# Substitutions in an antibody Fv designed against a Streptosporangiales SHSP domain

A surface that mixes β-strands with acidic loops poses a double chemical problem: a binder must cover nonpolar side chains while replacing the water around backbone groups and carboxylates. The target here, an SHSP domain-containing protein from Streptosporangiales, presented such a site.

Target sequence: MNLVERSQGRFLFPELLELLESPVFGFRPFGQVIRVEDFVADGRYVLRAELPGIDPDKDLEVTVGHGVLHIRAEKAREVKDAKEPRRSEIAYGAFSRSVTLPPTAETEDVTAAYKDGVLEITVGLKEEHAAEGRRVLVRH

Starting Fv: VH: QVQLVQSGAEVKKPGASVKVSCKASGYTFTDYSMHWVRQAPGQGLEWMGRIDPEDGDTKYAPRLQDRVTMTRDTSTSTVYMELSSLRSEDTAVYYCARFENQSLDYWGQGTTVTVSS VL: DVVMTQSPLSLPVTLGQPASISCKSSQSYGEDQILVPLNWFQQRPGQSPRRLIYWASKRASGVPDRFSGSGSGTDFTLKISRVEAEDVGVYYCMQIRKGLPTFGQGTRLEIK

This is the structural model for those sequences.
Amino acid sequence: MNLVERSQGRFLFPELLELLESPVFGFRPFGQVIRVEDFVADGRYVLRAELPGIDPDKDLEVTVGHGVLHIRAEKAREVKDAKEPRRSEIAYGAFSRSVTLPPTAETEDVTAAYKDGVLEITVGLKEEHAAEGRRVLVRH
Amino acid sequence: QVQLVQSGAEVKKPGASVKVSCKASGYTFTDYSMHWVRQAPGQGLEWMGRIDPEDGDTKYAPRLQDRVTMTRDTSTSTVYMELSSLRSEDTAVYYCARFENQSLDYWGQGTTVTVSS
Amino acid sequence: DVVMTQSPLSLPVTLGQPASISCKSSQSYGEDQILVPLNWFQQRPGQSPRRLIYWASKRASGVPDRFSGSGSGTDFTLKISRVEAEDVGVYYCMQIRKGLPTFGQGTRLEIK
Repeated sequence: MNLVERSQGRFLFPELLELLESPVFGFRPFGQVIRVEDFVADGRYVLRAELPGIDPDKDLEVTVGHGVLHIRAEKAREVKDAKEPRRSEIAYGAFSRSVTLPPTAETEDVTAAYKDGVLEITVGLKEEHAAEGRRVLVRH
Repeated sequence: QVQLVQSGAEVKKPGASVKVSCKASGYTFTDYSMHWVRQAPGQGLEWMGRIDPEDGDTKYAPRLQDRVTMTRDTSTSTVYMELSSLRSEDTAVYYCARFENQSLDYWGQGTTVTVSS
Repeated sequence: DVVMTQSPLSLPVTLGQPASISCKSSQSYGEDQILVPLNWFQQRPGQSPRRLIYWASKRASGVPDRFSGSGSGTDFTLKISRVEAEDVGVYYCMQIRKGLPTFGQGTRLEIK
């Protein structure tokens, strides 16, 4: 499968944005997109990913490379009884998401929790040796 | 296939420096940081530091930070670890290991450095 | 800063029997964290270390399924369900916190 390497930079054109939002474009695994939200709290970057109905021990892979966080997951249809649904809006199969981390992220400092269908990934931020407003008094 | 091939054994006197190389192949060299770990005879593993080969950024173990320097050559896909002011307790096998997924997934064969008085 | 304490340090085991190695961290990742950068390595005699487990519980490619990792917070365990002769060696846990890896002291597994 040949992954599309069309996005080399920021999305500068509306047509490119539409392509990247397309299910056909799909990110590298061509899985369904994982919905996310992120924030910074207590000096850490936190990404919350909506992933109901997975087994994080078996069905989840989290990797970080080049400042990008990659989430891959598999949601299997329960095959017990092999029932045919009258209606189904549950998305099964492969899911993926890639998120660019802040430049201050310490990519070798990652943990995650999974609760109530939400994967919460925490990435440490690099300690900056910030000047705390200390000043050298110049006399004369 | 991923391979990390290290330079050969070294014998050094106290006070000298040693520079060990680690040549990577089978993957995109600049995509993964490289870590160095040493093991004194009969002892456990001690982390020394790492280098990001893309920009040369380094982080060293605090205990070694005054004596260790890591560099890389992207044209030869090689990282280097230099340890200065050698002491007898620096006698060890030195390993490079590739960082992947919060882990060290591939290890070099090791380089024995002997510091004899 | 983070100290990893393994027990036992020497583990004689009868072939075909289970083995269990403990690794305790001086700092907790939190009990709710299910992906933590806790690793297990095997070093066979005369060889380089080999990755067995990463993310505390995920088995590395090519590692037999008789190896499993578990744990959270400060307490982590490597289990071998049926020890084979090729399992002789030293086992190390490793944690990463703030980009600073530290190793346990190692557990030497021997066949009785």

Binding was never measured, and all structures and effects described came from a structure prediction model. Residues were numbered sequentially along each chain, not by an antibody scheme. Each step was compared with the parent sequence, meaning the best design up to that point.

In the starting model, light-chain I34 and L35 formed backbone hydrogen bonds with target A112, while heavy-chain S33, H35, F99 and Q102 surrounded target E108.

## Heavy-chain S33->H

The predicted affinity of the S33->H variant, set against the parent sequence, came out ahead. Serine in this CDR-H1 position had hydrogen-bonded to target E108. Histidine kept that bond and also packed against the glutamate, suggesting that its ring added coverage while still satisfying the carboxylate. The substitution was carried forward.

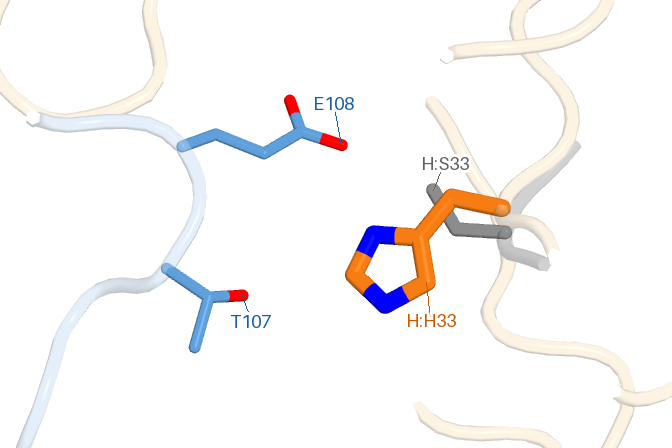
Heavy-chain S33->H beside target T107 and E108, with the old side chain gray, the new one orange and target residues blue. Here and below, any dashes link polar atoms that lie close in one sampled model; some don't hold up in repeat predictions, and the text doesn't count them.

## Heavy-chain D31->H and light-chain G99->H

The D31->H/G99->H variant showed poorer predicted binding and was dropped. Heavy-chain H31 rested against target H66 without the aspartate's hydrogen bond. In CDR-L3, H99 met target E106 but lacked glycine's backbone bond to target E108. The pose shifted, and light-chain K98 lost its backbone bond to target D109. Either substitution could have been responsible.

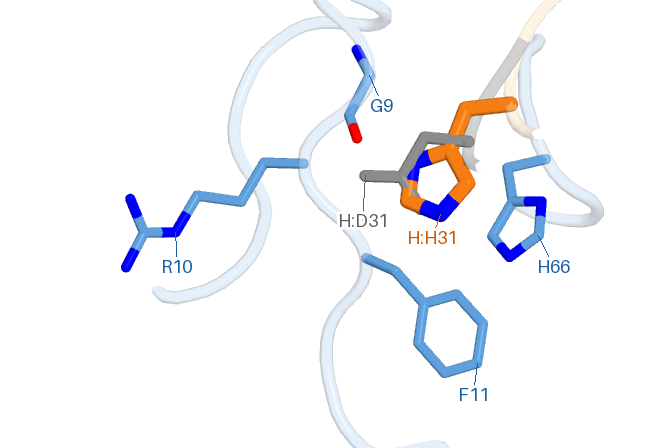
Heavy-chain D31->H with target G9, R10, F11 and H66.

## Heavy-chain K59->I

Against the parent sequence, K59->I likely lost on modelled binding, and by a wide margin. Neither residue at this CDR-H2 position touched the target consistently. The pose moved, but direct contacts did not explain the loss. Lysine was retained.

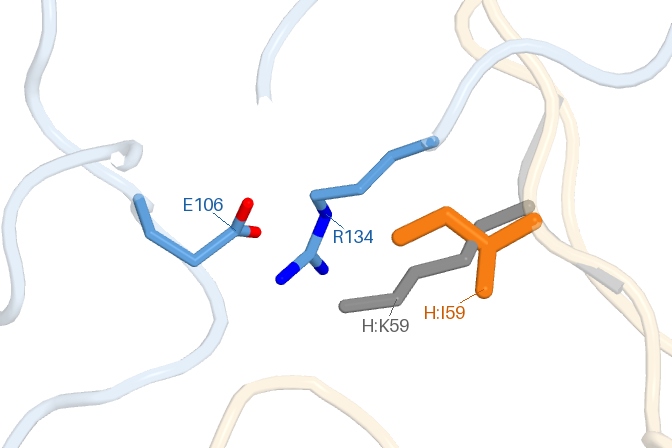
Heavy-chain K59->I with target E106 and R134.

## Heavy-chain H35->N and light-chain S61->Q

H35->N with S61->Q probably impaired binding, according to the model. The shorter asparagine lost the CDR-H1 histidine's hydrogen bond to target E108, which gained a salt bridge with heavy-chain R50. Light-chain position 61 made no lasting contact in either form, so the missing histidine was the likelier, though unproven, cause. Neither substitution was kept.

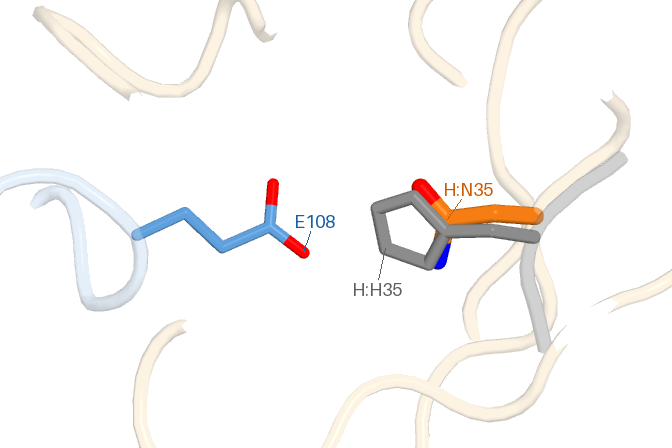
Heavy-chain H35->N with target E108.

## Heavy-chain Q102->K and light-chain L35->D

The computed affinity of the Q102->K/L35->D variant came out far behind that of the parent sequence, and the pair was discarded. Heavy-chain Q102 had bonded to the backbone of target T107 and contacted target E108 and V110, while light-chain L35 had covered target V62 and A112. The variant could not be placed reliably. Burying aspartate against nonpolar residues was one plausible cost.

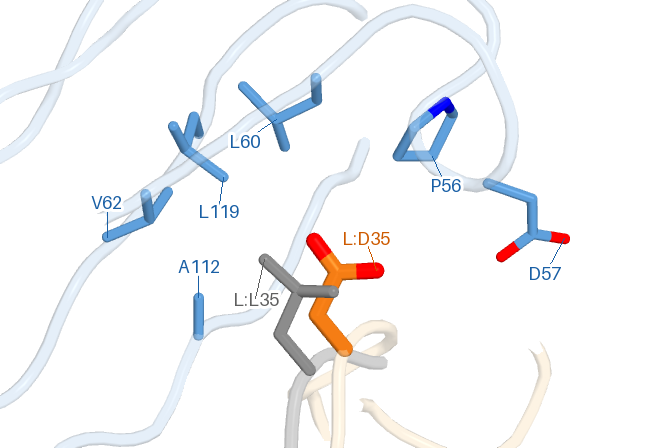
Light-chain L35->D, overlaid on the earlier pose, with target P56, D57, L60, V62, A112 and L119.

## Light-chain L35->M and R97->D

The L35->M/R97->D variant showed much poorer predicted binding and was rejected. Flexible methionine replaced the branched leucine lying against target V62 and A112. In CDR-L3, R97 had only grazed target D109, but reversing its charge may have repelled that acidic loop. With no dependable pose, the new contacts remained unknown.

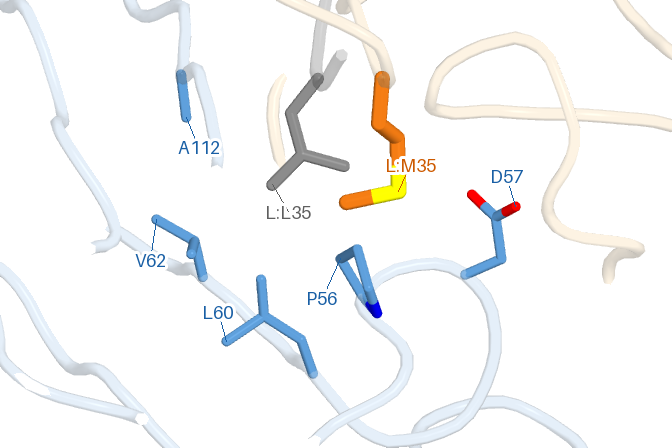
Light-chain L35->M, overlaid on the earlier pose, with target P56, D57, L60, V62 and A112.

## Heavy-chain L104->P and light-chain K98->N

Against the parent sequence, L104->P with K98->N likely lost on predicted binding. Light-chain N98 kept the backbone bond to target D109 and added a hydrogen bond to target R44. Heavy-chain position 104 had no persistent contact, but proline may have constrained CDR-H3, where Q102 switched its backbone partner from target T107 to D109 and V110. The light chain also lost bonds to target T111 and E108 while gaining one to target Y114. The parent sequence stood.

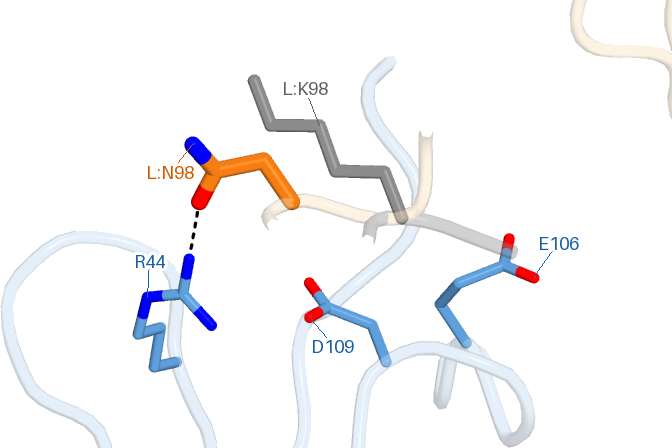
Light-chain K98->N with target R44, E106 and D109.

## Heavy-chain H33->Y and light-chain Q33->A

In the model, H33->Y with Q33->A probably impaired binding. Tyrosine still lay against target E108 but lacked histidine's hydrogen bond, and alanine gave up glutamine's bonds to target T111 and A112. New polar contacts with target E108, V64 and E61 apparently did not compensate. Both substitutions were set aside.

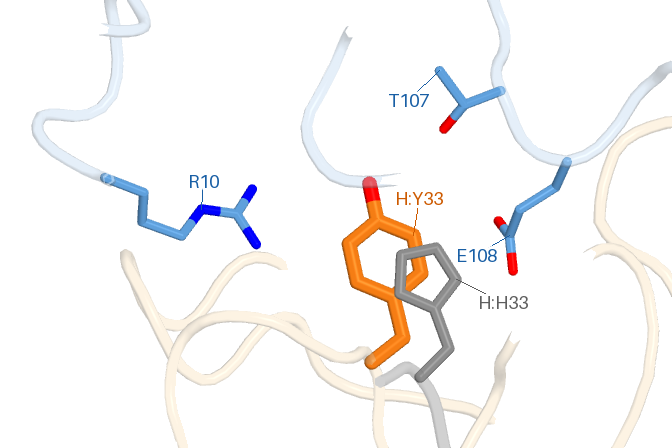
Heavy-chain H33->Y with target R10, T107 and E108.

## Light-chain I34->V and G99->A

The expected affinity of the I34->V/G99->A variant, set against the parent sequence, came out ahead. In CDR-L1, valine preserved isoleucine's packing with target P56, A113 and Y114 and its backbone bond to target A112. In CDR-L3, alanine traded a backbone bond to target E108 for packing against E106 and E108.

As the pose shifted, light-chain D32 formed a backbone bond with target Y114, and light-chain L35 reached target L60. CDR-L1 may therefore have seated more closely, although neither substitution could be credited alone. Both entered the parent sequence.

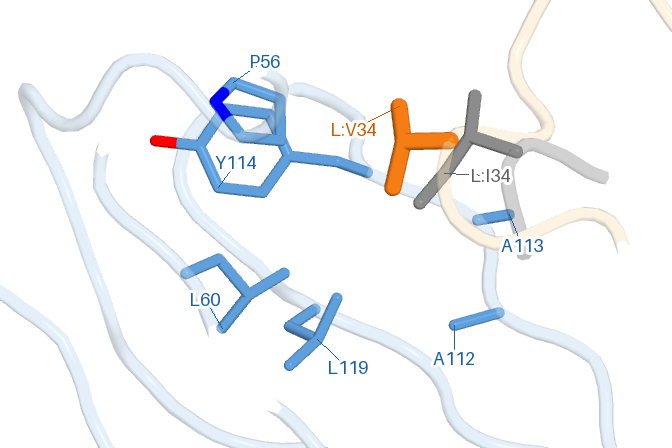
Light-chain I34->V with target P56, L60, A112, A113, Y114 and L119.

## Heavy-chain E100->Y and light-chain Q33->A

The E100->Y/Q33->A variant showed essentially unchanged predicted binding and was not adopted. Tyrosine brushed target T63 and V64, where the CDR-H3 glutamate had made no stable contact, and alanine lost glutamine's bond to the target A112 backbone. In the altered pose, CDR-L1 gained packing through D32 and V34 but lost contacts through Y29 and L35, changes that perhaps cancelled.

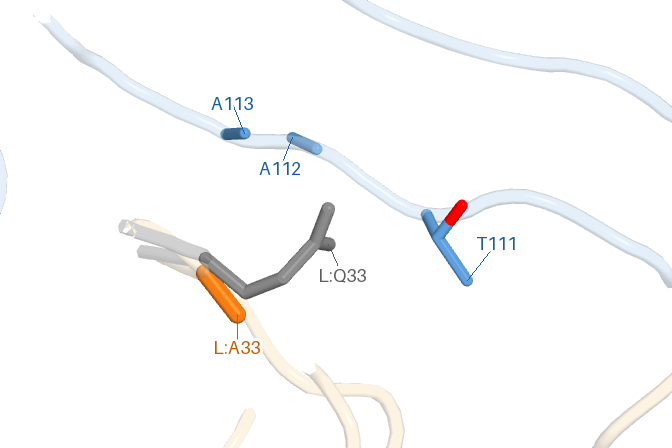
Light-chain Q33->A with target T111, A112 and A113.

## Light-chain V34->I and K98->N

Against the parent sequence, V34->I with K98->N likely lost on computed binding. Isoleucine added contact with target A112, but light-chain L35 no longer reached target L60. Asparagine only skimmed target R44 and D109, without lysine's backbone bond to the latter. Either loss could have mattered, and the pair was dropped.

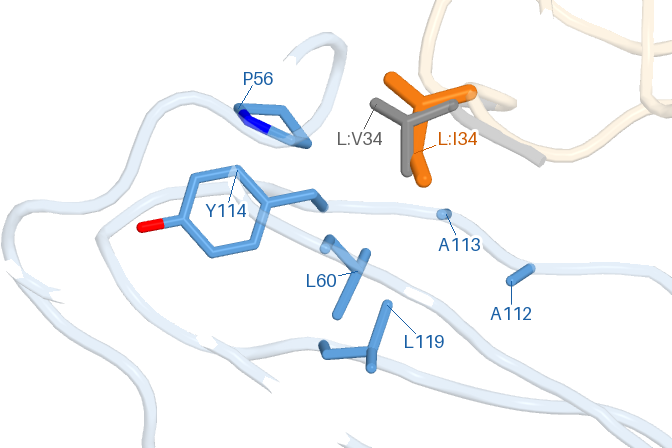
Light-chain V34->I with target P56, L60, A112, A113, Y114 and L119.

## Light-chain V34->L

V34->L probably impaired binding, as modelled. Leucine held the backbone bond to target A112 but lost valine's packing with target P56, A113 and Y114. The bond between light-chain D32 and target Y114 also disappeared. Because valine and isoleucine had both packed here, the site seemed to prefer a β-branched shape. Valine stayed.

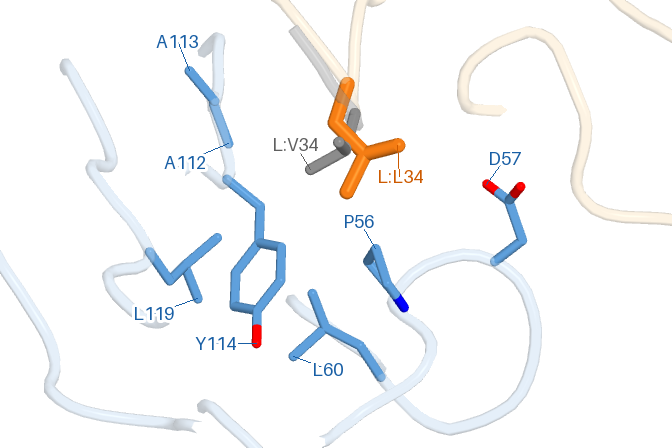
Light-chain V34->L with target P56, D57, L60, A112, A113, Y114 and L119.

## Heavy-chain F99->L and Q102->P

The predicted affinity of the F99->L/Q102->P variant came out far behind that of the parent sequence. Leucine, like phenylalanine, contacted target E108. Proline, which cannot donate a hydrogen bond, lost glutamine's bond to target T107 and its packing with target E108 and V110, and the pose changed. This implicated Q102->P without isolating it. Neither CDR-H3 substitution was retained.

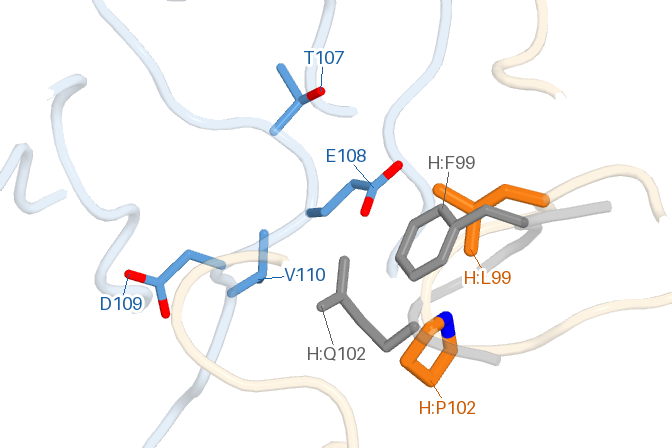
Heavy-chain Q102->P and F99->L with target T107, E108, D109 and V110.

## Heavy-chain F99->L and light-chain L35->Y

The F99->L/L35->Y variant showed much poorer modelled binding and was discarded. No trustworthy pose emerged. Tyrosine may have been too bulky for leucine's place against target L60, V62 and A112, although removing the heavy-chain aromatic ring beside target E108 could also have contributed, as in the preceding step.

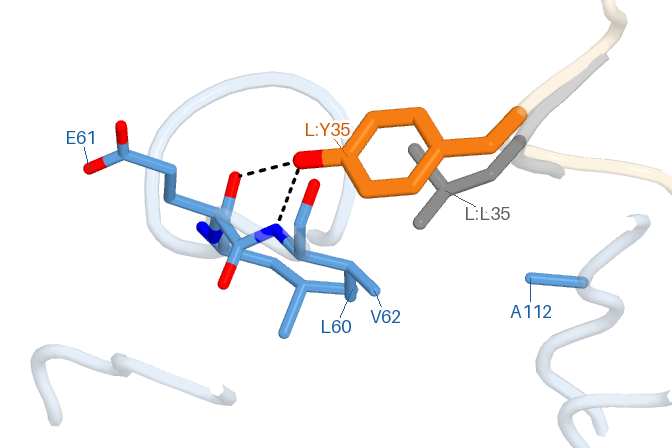
Light-chain L35->Y with target L60, E61, V62 and A112.

## Heavy-chain D31->Y and light-chain Q33->V

Against the parent sequence, D31->Y with Q33->V likely won on predicted binding. Tyrosine gave up aspartate's hydrogen bond to target H66 but packed against both H66 and target V24. Valine lost glutamine's bond to target A112 and only lightly touched target T111 to A113, while light-chain D32 gained contact with target K115. Broader packing may have outweighed the lost bonds, but the individual contributions were unresolved. Both substitutions were kept.

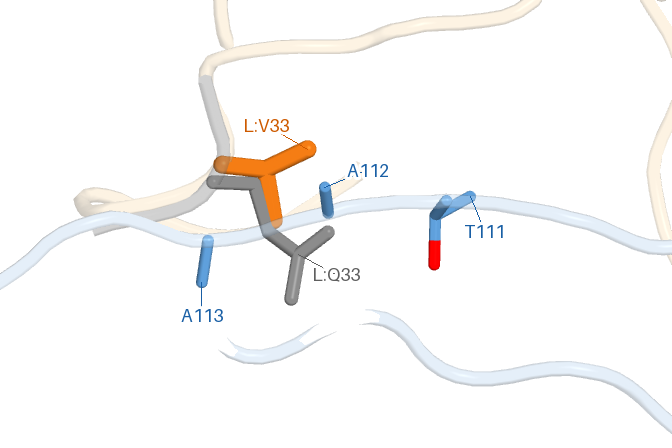
Light-chain Q33->V with target T111, A112 and A113.

## Heavy-chain D31->Y and S33->H with light-chain Q33->V, I34->V and G99->A

The best design overall combined these substitutions and was predicted to bind far better than the starting Fv, with a confidently modelled interface.

Final Fv: VH: QVQLVQSGAEVKKPGASVKVSCKASGYTFTYYHMHWVRQAPGQGLEWMGRIDPEDGDTKYAPRLQDRVTMTRDTSTSTVYMELSSLRSEDTAVYYCARFENQSLDYWGQGTTVTVSS VL: DVVMTQSPLSLPVTLGQPASISCKSSQSYGEDVVLVPLNWFQQRPGQSPRRLIYWASKRASGVPDRFSGSGSGTDFTLKISRVEAEDVGVYYCMQIRKALPTFGQGTRLEIK

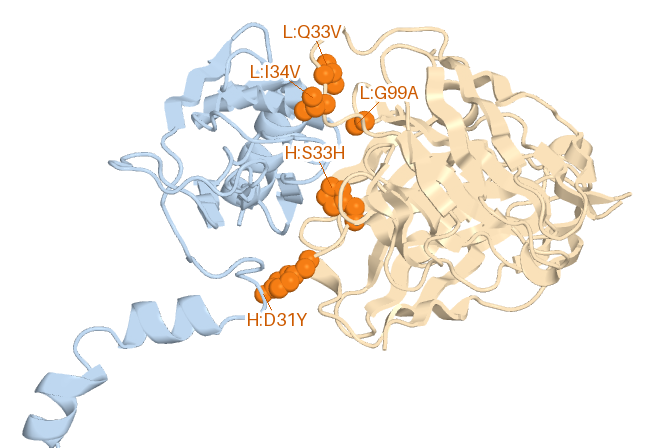
The final complex, with the target pale blue, the binder pale orange and side chains that differ from the start as orange spheres.

The predictions favored a CDR-L1 whose backbone paired with target A112 and Y114, with compact, β-branched valine at light-chain position 34 and leucine at 35 covering target L60 and V62. Around target E108, they favored hydrogen-bonding histidines at heavy-chain positions 33 and 35, phenylalanine at 99, and glutamine at 102 reaching the target T107 backbone. Tyrosine at heavy-chain 31, valine at light-chain 33 and a small alanine at light-chain 99 were supported only by paired substitutions.

The predictions disfavored leucine at light-chain 34 and isoleucine at heavy-chain 59, even though the latter position made no consistent contact. Paired substitutions also argued against replacing light-chain L35 or K98, removing the histidine bonds to target E108, putting proline in CDR-H3, or placing an acidic side chain near target D109.